# Mutating a helical minibinder against ribulose-phosphate 3-epimerase

A surface rich in alanine, valine and proline poses an awkward chemical problem: the side chains are small, so a binder must fit closely to bury them while also accommodating the charged residues nearby. This site on ribulose-phosphate 3-epimerase from Hyphomicrobiales presented such a surface, spread over helices and an adjoining loop.

Target sequence: MTTGFCEAPLAAADLQTRETLVAWFRRTAPHLSVGLMAADAMAYGASVKTLEEAGVNILHYDVMDGVFCPSMTSGAGLVKATRTRMLKDVHLMVKDALDHIPAIVAAGADIVHVHCEGAVHLHRALVALDTPVAGHEGGRKILRSVALNPGTPIEMLRPVLHQLEMVTFLAVDPGWGGGAPDEVLAGKINTFRKMAQEAGVEPLISIDGGIKAQTYPIAAAMKPDMIVSGSAVFKDGQTIADNLAELTRGA

Starting minibinder, 91 residues: GDDDDDDALFIILMMVKYALKAIDKLKNGGNDDDYDDFDAVVEYLLALIKKYFDKDDYQELADAFKKNKDLDDIEEALEKIKRKLEKKLSQ

The two are predicted to dock like this:
Amino acid sequence: MTTGFCEAPLAAADLQTRETLVAWFRRTAPHLSVGLMAADAMAYGASVKTLEEAGVNILHYDVMDGVFCPSMTSGAGLVKATRTRMLKDVHLMVKDALDHIPAIVAAGADIVHVHCEGAVHLHRALVALDTPVAGHEGGRKILRSVALNPGTPIEMLRPVLHQLEMVTFLAVDPGWGGGAPDEVLAGKINTFRKMAQEAGVEPLISIDGGIKAQTYPIAAAMKPDMIVSGSAVFKDGQTIADNLAELTRGA
Amino acid sequence: GDDDDDDALFIILMMVKYALKAIDKLKNGGNDDDYDDFDAVVEYLLALIKKYFDKDDYQELADAFKKNKDLDDIEEALEKIKRKLEKKLSQ
């Protein structure tokens, strides 16, 4: 099929509460979250506009501190500076998430992922995220997500399951390359779904890492609610629209 | 009943402590990003405290931040809010 990239639009009604936003995620899963850090750093504003025009609803920020993972990237300043209708999807790959949460929240994050491996006080970090989105201080609260490295067991999530709207499964160690979604990840997600069902909850599921045209169908077969991709969207020699269509064609 | 939420008060206190620490950094050679982060946190804090504090506390911080933009005045207003929060949370 040669149809271009097309996702259900994010409407004002979907943005009223955590519950309406979660329902939006489920209606036409999976949803693509596009990694801005993979764009030309000298042209982020143009890339954001192009993504909006292409119908992307979710903009992904990889916030790295050079301590939790080997790279450093822009933080809260870029999140705040980004004027967009897209959801601001912030992945905190940082040591001591509590040190970063105030600035990220104030910057207007809609979704925040904290790593259980980097959160000395995971429960407290999730309490700190139980707060309105900036600009919505009487309304919708941040979607709280815990991210897991490939080698981290899901049992780390059991004590905090009732604090979560989302869980993010990394197929690749954060700040590294060269991995892809595989059968080990699929098994991990299936076991998590059983754990969540036993606890009476159903967090959204996101897959992050190694997502390109060849691997997108593999991730989509795991039936996540969100899939994160960066470099595949910004490949040289093609437009963002062509890259998006190519990325999602096989799902 | 009392509609106060200990978790909400904790979040406000966390924001206040972050802003106070940022003021110390700004006084000792902060850069433009430090100022932008500080401004965002105070703006968010002002929106959040309106629900939980009386008009005088809100207005004192708002005036210090929006009119004077004087770090000493903002710090004084934040310290006052911090003391009230710590008292509420210790009960």

Nothing here was measured; every structure and every effect on binding was predicted.

Two binder helices formed the starting interface. On helix 1, Asp7, Phe10 and Ile11 lay along the target stretch from Arg124 to Thr131, while Met14, Met15 and Tyr18 gathered around target Pro102. Helix 2 contributed Ala40, Val41, Glu43 and Tyr44. A script chose the mutations and applied each set to the current lead, the best design up to that point.

## Step 1: Glu43 to Gln and Ala47 to Gly

These helix 2 mutations, when placed in the starting design, left predicted binding about where it was. Glu43 had formed a salt bridge with target Lys80, which the neutral Gln gave up, and position 47 made no lasting contact as either Ala or Gly. The salt bridge seemed to be worth little, as is common where water competes for the charges. The starting design remained the current lead.

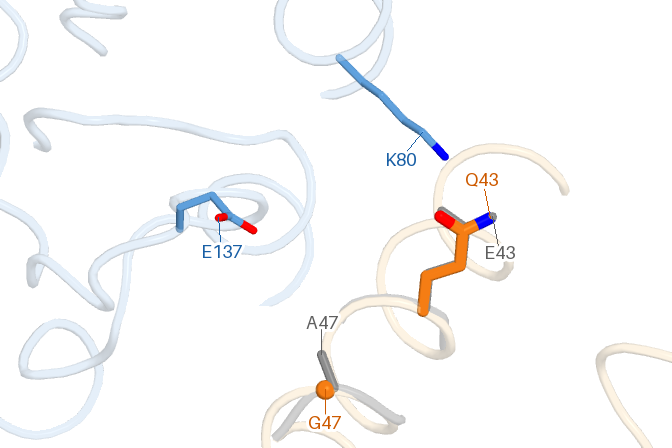
Glu43 to Gln and Ala47 to Gly, with old side chains in gray, new ones in orange, and target Lys80 and Glu137 in blue. The close-ups each come from a single predicted structure, whose polar contacts are dashed; the discussion ignores those that don't recur across predictions.

## Step 2: Ala40 to Val and Tyr44 to Glu

Judged against the current lead, this pair conferred greatly diminished binding in the prediction. Ala40 had rested against target Lys80 and Ala106. Tyr44 had covered target Val105, Ala106 and Ala134 while hydrogen bonding to Thr131 and the Pro132 backbone. The variant could not be placed reliably on the target. A carboxylate probably suited that nonpolar patch poorly, though the bulkier Val40 may have contributed.

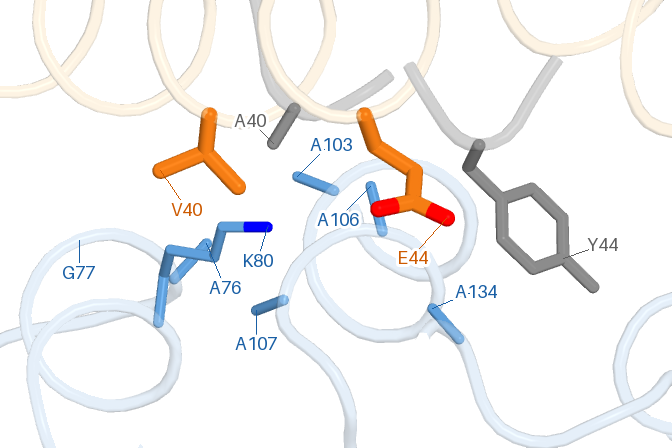
Tyr44 to Glu and Ala40 to Val, with target residues including Lys80, Ala106 and Ala134.

## Step 3: Glu43 to Phe and Ala47 to Pro

Modelling placed this double mutant far below the current lead, with no dependable binding geometry. Losing the bridge to target Lys80 had been tolerated in step 1, so suspicion fell on the incoming residues. Proline lacks the backbone NH that a helix needs and may have distorted helix 2, but its effect was not separated from that of Phe43.

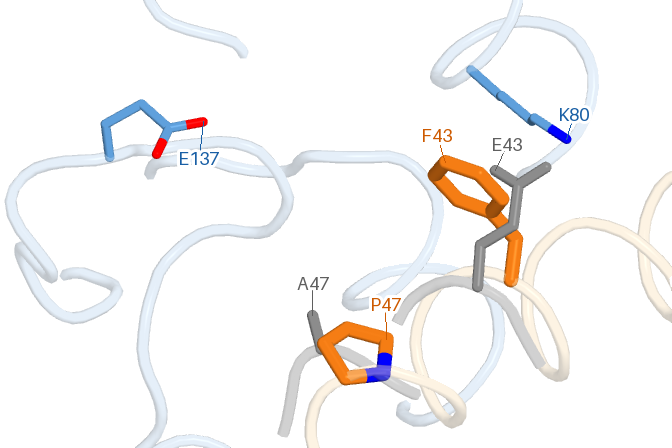
Glu43 to Phe and Ala47 to Pro, with target Lys80 and Glu137.

## Step 4: Met14 to Leu

Predicted affinity after Met14 to Leu stood roughly level with that of the current lead. From helix 1, methionine had spanned target Pro102 and Ala128, whereas the shorter, branched leucine reached only Pro102. Nonpolar contact with the proline apparently sufficed here. Met14 was retained.

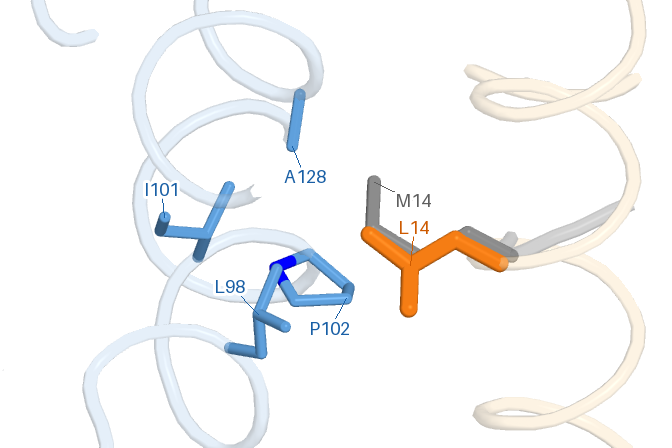
Met14 to Leu, with target Leu98, Ile101, Pro102 and Ala128.

## Step 5: Asp37 to Glu

With Asp37 to Glu, the modelled interaction was reinforced. On helix 2, the aspartate had only grazed target Ala76, Gly77 and Ala103; the glutamate settled against Ala103. Since the charge was unchanged, the extra methylene probably supplied useful reach. Binder Met15 lost its contact with target Val105, but the variant still became the current lead.

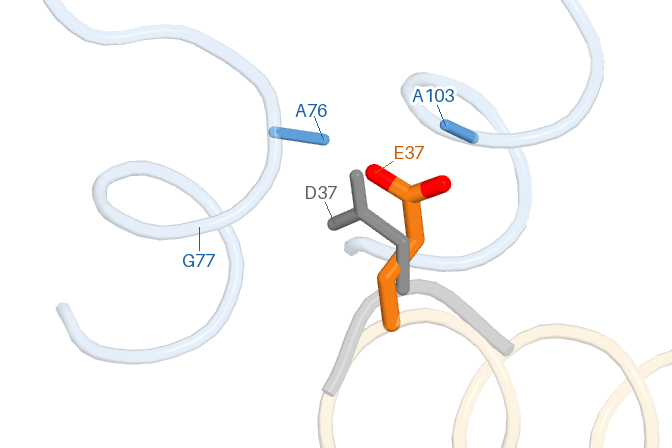
Asp37 to Glu, with target Ala76, Gly77 and Ala103.

## Step 6: Tyr44 to Ile

Relative to the current lead, Tyr44 to Ile severely weakened the predicted association, and no trustworthy pose emerged. This single mutation isolated position 44. Isoleucine is hydrophobic, but it is short and has no hydroxyl to offer target Thr131 or the Pro132 backbone, suggesting that nonpolar character alone was insufficient.

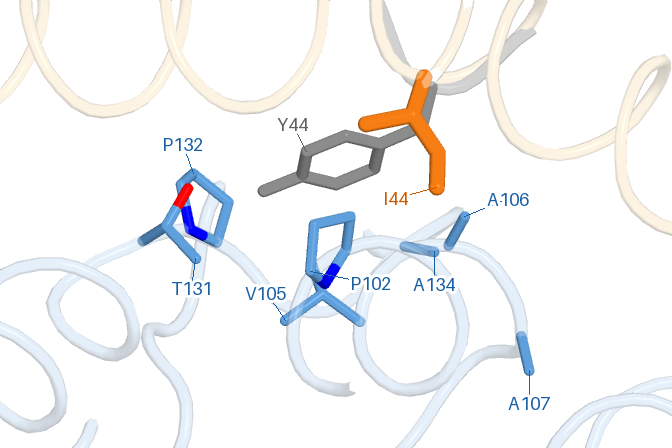
Tyr44 to Ile laid onto the earlier design's pose, with target residues including Val105, Ala106, Thr131 and Pro132.

## Step 7: Tyr44 to Arg

Tyr44 to Arg, introduced into the current lead, shifted computed binding very unfavorably. Arginine had the length and hydrogen bond donors that isoleucine lacked, yet the complex could not be modelled with confidence. A flexible, charged chain was presumably a poor substitute for a rigid ring over target Val105 and Ala106.

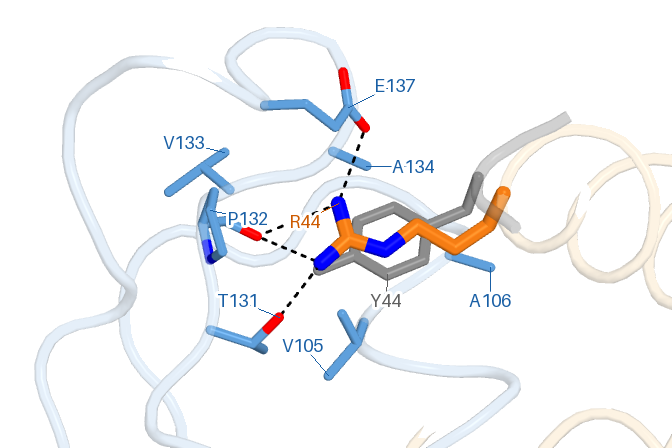
Tyr44 to Arg, with target residues including Val105, Thr131, Pro132 and Glu137.

## Step 8: Val41 to Gln and Tyr44 to Trp

Compared with the current lead, these mutations gave much poorer predicted binding and left the pose uncertain. Tryptophan kept position 44 aromatic, but its larger ring system has no hydroxyl. Gln41 put a polar amide where valine had met target Ala106 in the starting design. Either change could have spoiled the fit.

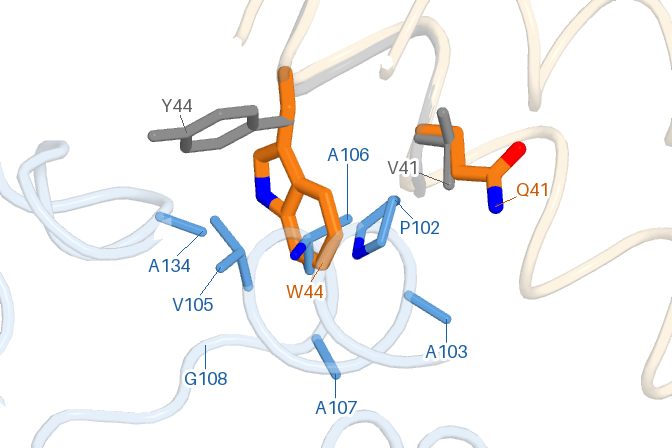
Tyr44 to Trp and Val41 to Gln laid onto the earlier design's pose, with target residues including Pro102, Val105 and Ala106.

## Step 9: Tyr44 to Lys and Asn68 to Glu

The calculation put this pair far below the current lead. Lys44 lost target Ala134 but kept the packing against Val105 and Ala106, hydrogen bonded to Thr131 and the Pro132 backbone, and added a salt bridge to Glu137. Binder Ala47 also reached that glutamate, while position 68, in a binder loop, stayed off the target throughout. These contacts did not explain so large a loss.

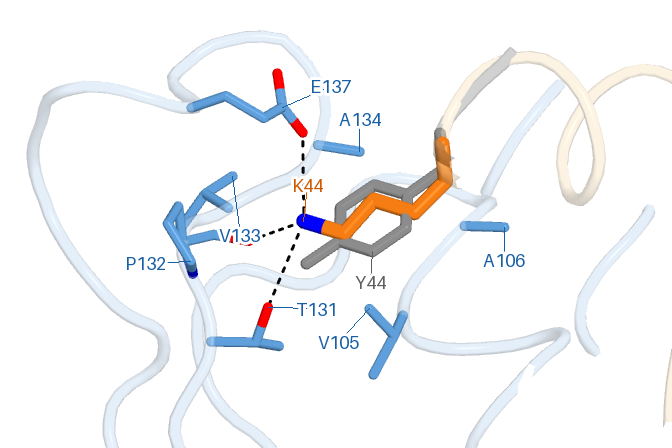
Tyr44 to Lys, with target residues including Thr131, Pro132, Ala134 and Glu137.

## Step 10: Asp7 to Trp and Tyr44 to Met

Expected affinity after these mutations stood far beneath that of the current lead, and the binder had no reliable placement. Methionine offered neither the tyrosine's ring nor its hydroxyl, and tryptophan added considerable bulk where Asp7 had touched target Val127. The result matched the other Tyr44 replacements, although the share due to Trp7 remained unknown.

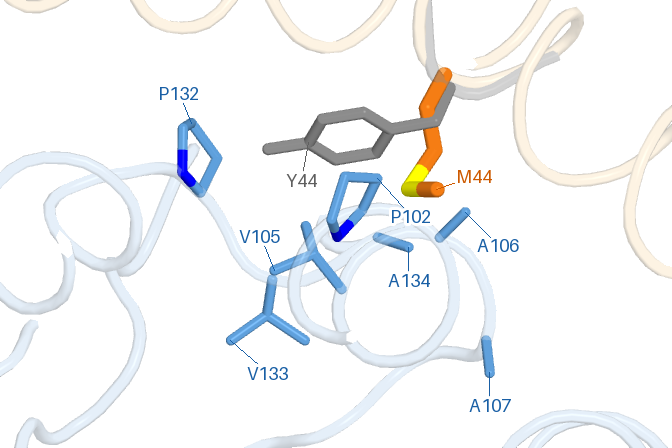
Tyr44 to Met laid onto the earlier design's pose, with target residues including Val105, Ala106, Pro132 and Ala134.

## Step 11: Phe10 to Arg and Leu48 to Tyr

Owing to this pair, the predicted interaction was undermined. Phe10 had lain across target Arg124, Val127 and Ala128. Arg10 held none of them, and binder Asp7 also let go of Val127. On helix 2, Tyr48 packed against target Pro132, which leucine had only brushed. The likeliest reading was that exchanging a nonpolar ring for a positive charge near target Arg124 loosened this end of helix 1.

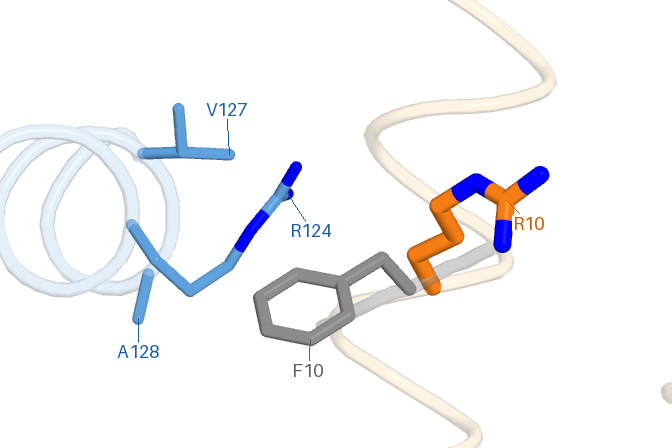
Phe10 to Arg, with target Arg124, Val127 and Ala128.

## Step 12: Met15 to Phe and Tyr52 to Arg

Relative to the current lead, these mutations strengthened the modelled association. Met15 had been touching only target Pro102, whereas Phe15 covered Val105 as well, restoring the contact lost in step 5. Binder Tyr44 and Ala47 also gained packing against target Glu137. Position 52, on helix 2, made no persistent contact before or after. The broad ring at 15 was the more obvious explanation, though an indirect contribution from Arg52 could not be excluded. Both were carried forward.

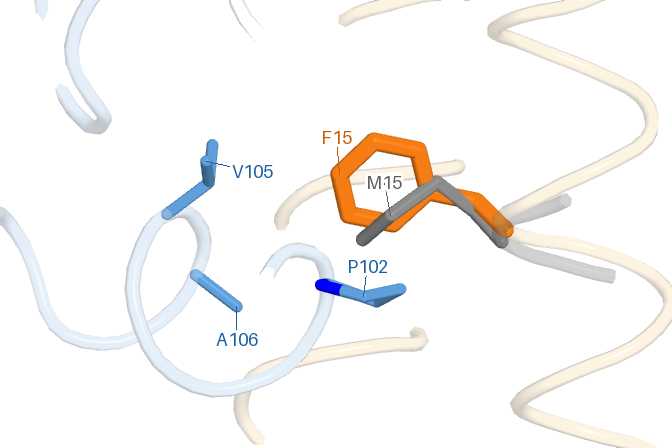
Met15 to Phe, with target Pro102, Val105 and Ala106.

## Step 13: Lys84 to Gln

Lys84 to Gln, when placed in the current lead, left predicted binding essentially unchanged. This position sat on binder helix 4, and neither side chain engaged the target, so removing the charge presumably had little to disturb. The mutation was not kept.

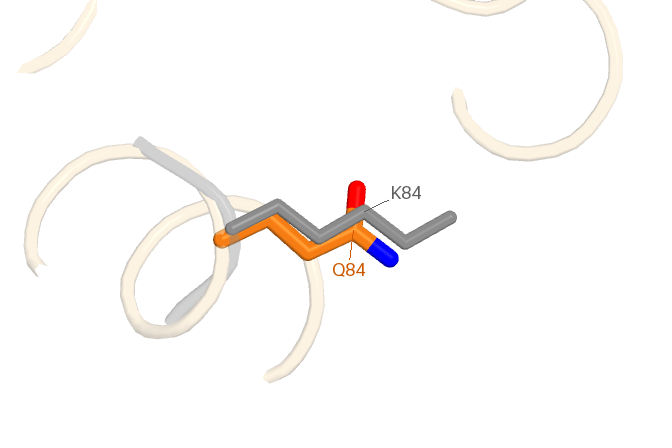
Lys84 to Gln, with no target residue close enough to be drawn.

## Step 14: Glu37 to Tyr and Val41 to Ile

Judged against the current lead, this pair sharply reduced computed binding. Tyr37 lay against target Ala76, giving up the glutamate's contact with Ala103. Ile41 packed against target Pro102 and Ala106, which valine had only skimmed, while binder Tyr44 lost target Glu137. Two larger side chains a turn apart may have nudged helix 2 out of position, but neither was tested alone.

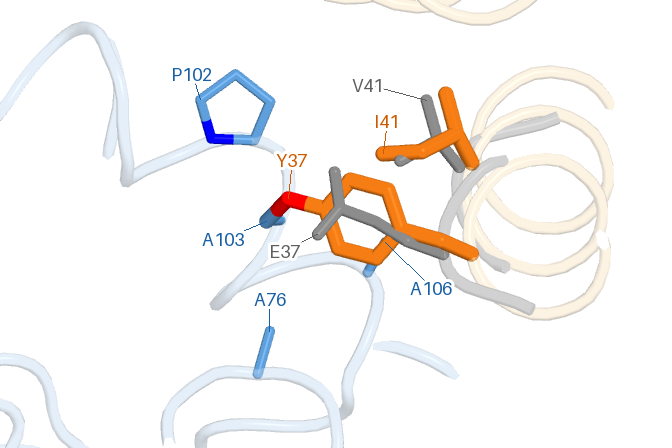
Val41 to Ile and Glu37 to Tyr, with target Ala76, Pro102, Ala103 and Ala106.

## Step 15: Phe10 to Gln and Phe15 to Met

The prediction placed this variant below the current lead. Gln10 made only glancing contact with target Arg124 and lost Val127 and Ala128, while Met15 kept target Pro102 but lost Val105. Both mutations removed aromatic packing from helix 1, consistent with steps 11 and 12, although the cost could not be divided between them.

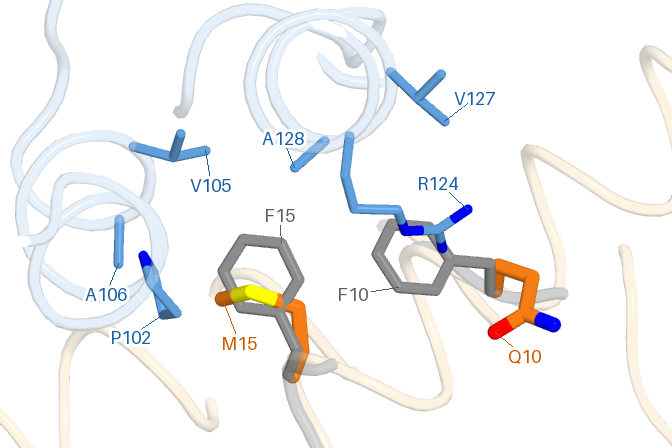
Phe10 to Gln and Phe15 to Met, with target residues including Pro102, Val105, Arg124, Val127 and Ala128.

## The resulting design and the target's preferences

The best design came from step 12 and carried Asp37 to Glu, Met15 to Phe and Tyr52 to Arg. It was predicted to bind better than the start, through a confidently modelled interface.

Final sequence: GDDDDDDALFIILMFVKYALKAIDKLKNGGNDDDYDEFDAVVEYLLALIKKRFDKDDYQELADAFKKNKDLDDIEEALEKIKRKLEKKLSQ

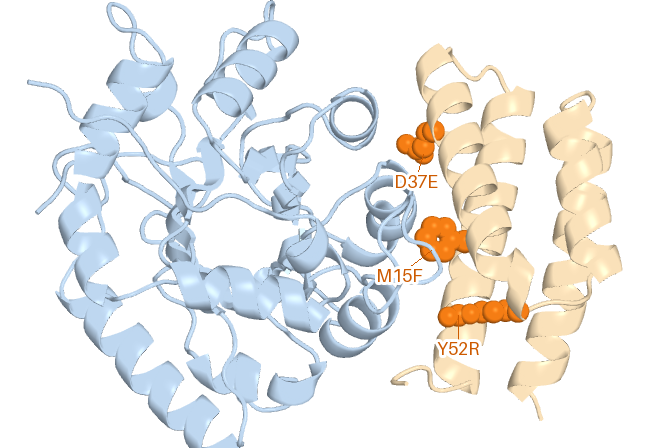
The whole final complex, with the target in pale blue, the binder in pale orange and the side chains that differ from the start as orange spheres.

Above all, the predictions favored tyrosine at binder position 44, where it combined packing on target Val105, Ala106 and Ala134 with hydrogen bonds to Thr131 and the Pro132 backbone. Every variant lacking it fared far worse, although only Ile and Arg were tested alone.

On helix 1 they favored nonpolar cover: Phe10 over target Arg124, Val127 and Ala128, Phe15 over Pro102 and Val105, and either Met or Leu at 14. The evidence for both phenylalanines came from paired mutations. On helix 2, Glu was preferred to Asp at 37, beside target Ala103, while the salt bridge from binder Glu43 appeared dispensable.

The predictions argued against polar residues at binder position 10, proline within helix 2, and added bulk at 37 and 41 together, again on the evidence of double mutants. Close packing against the target's small nonpolar residues seemed to matter more than pairing with its charges.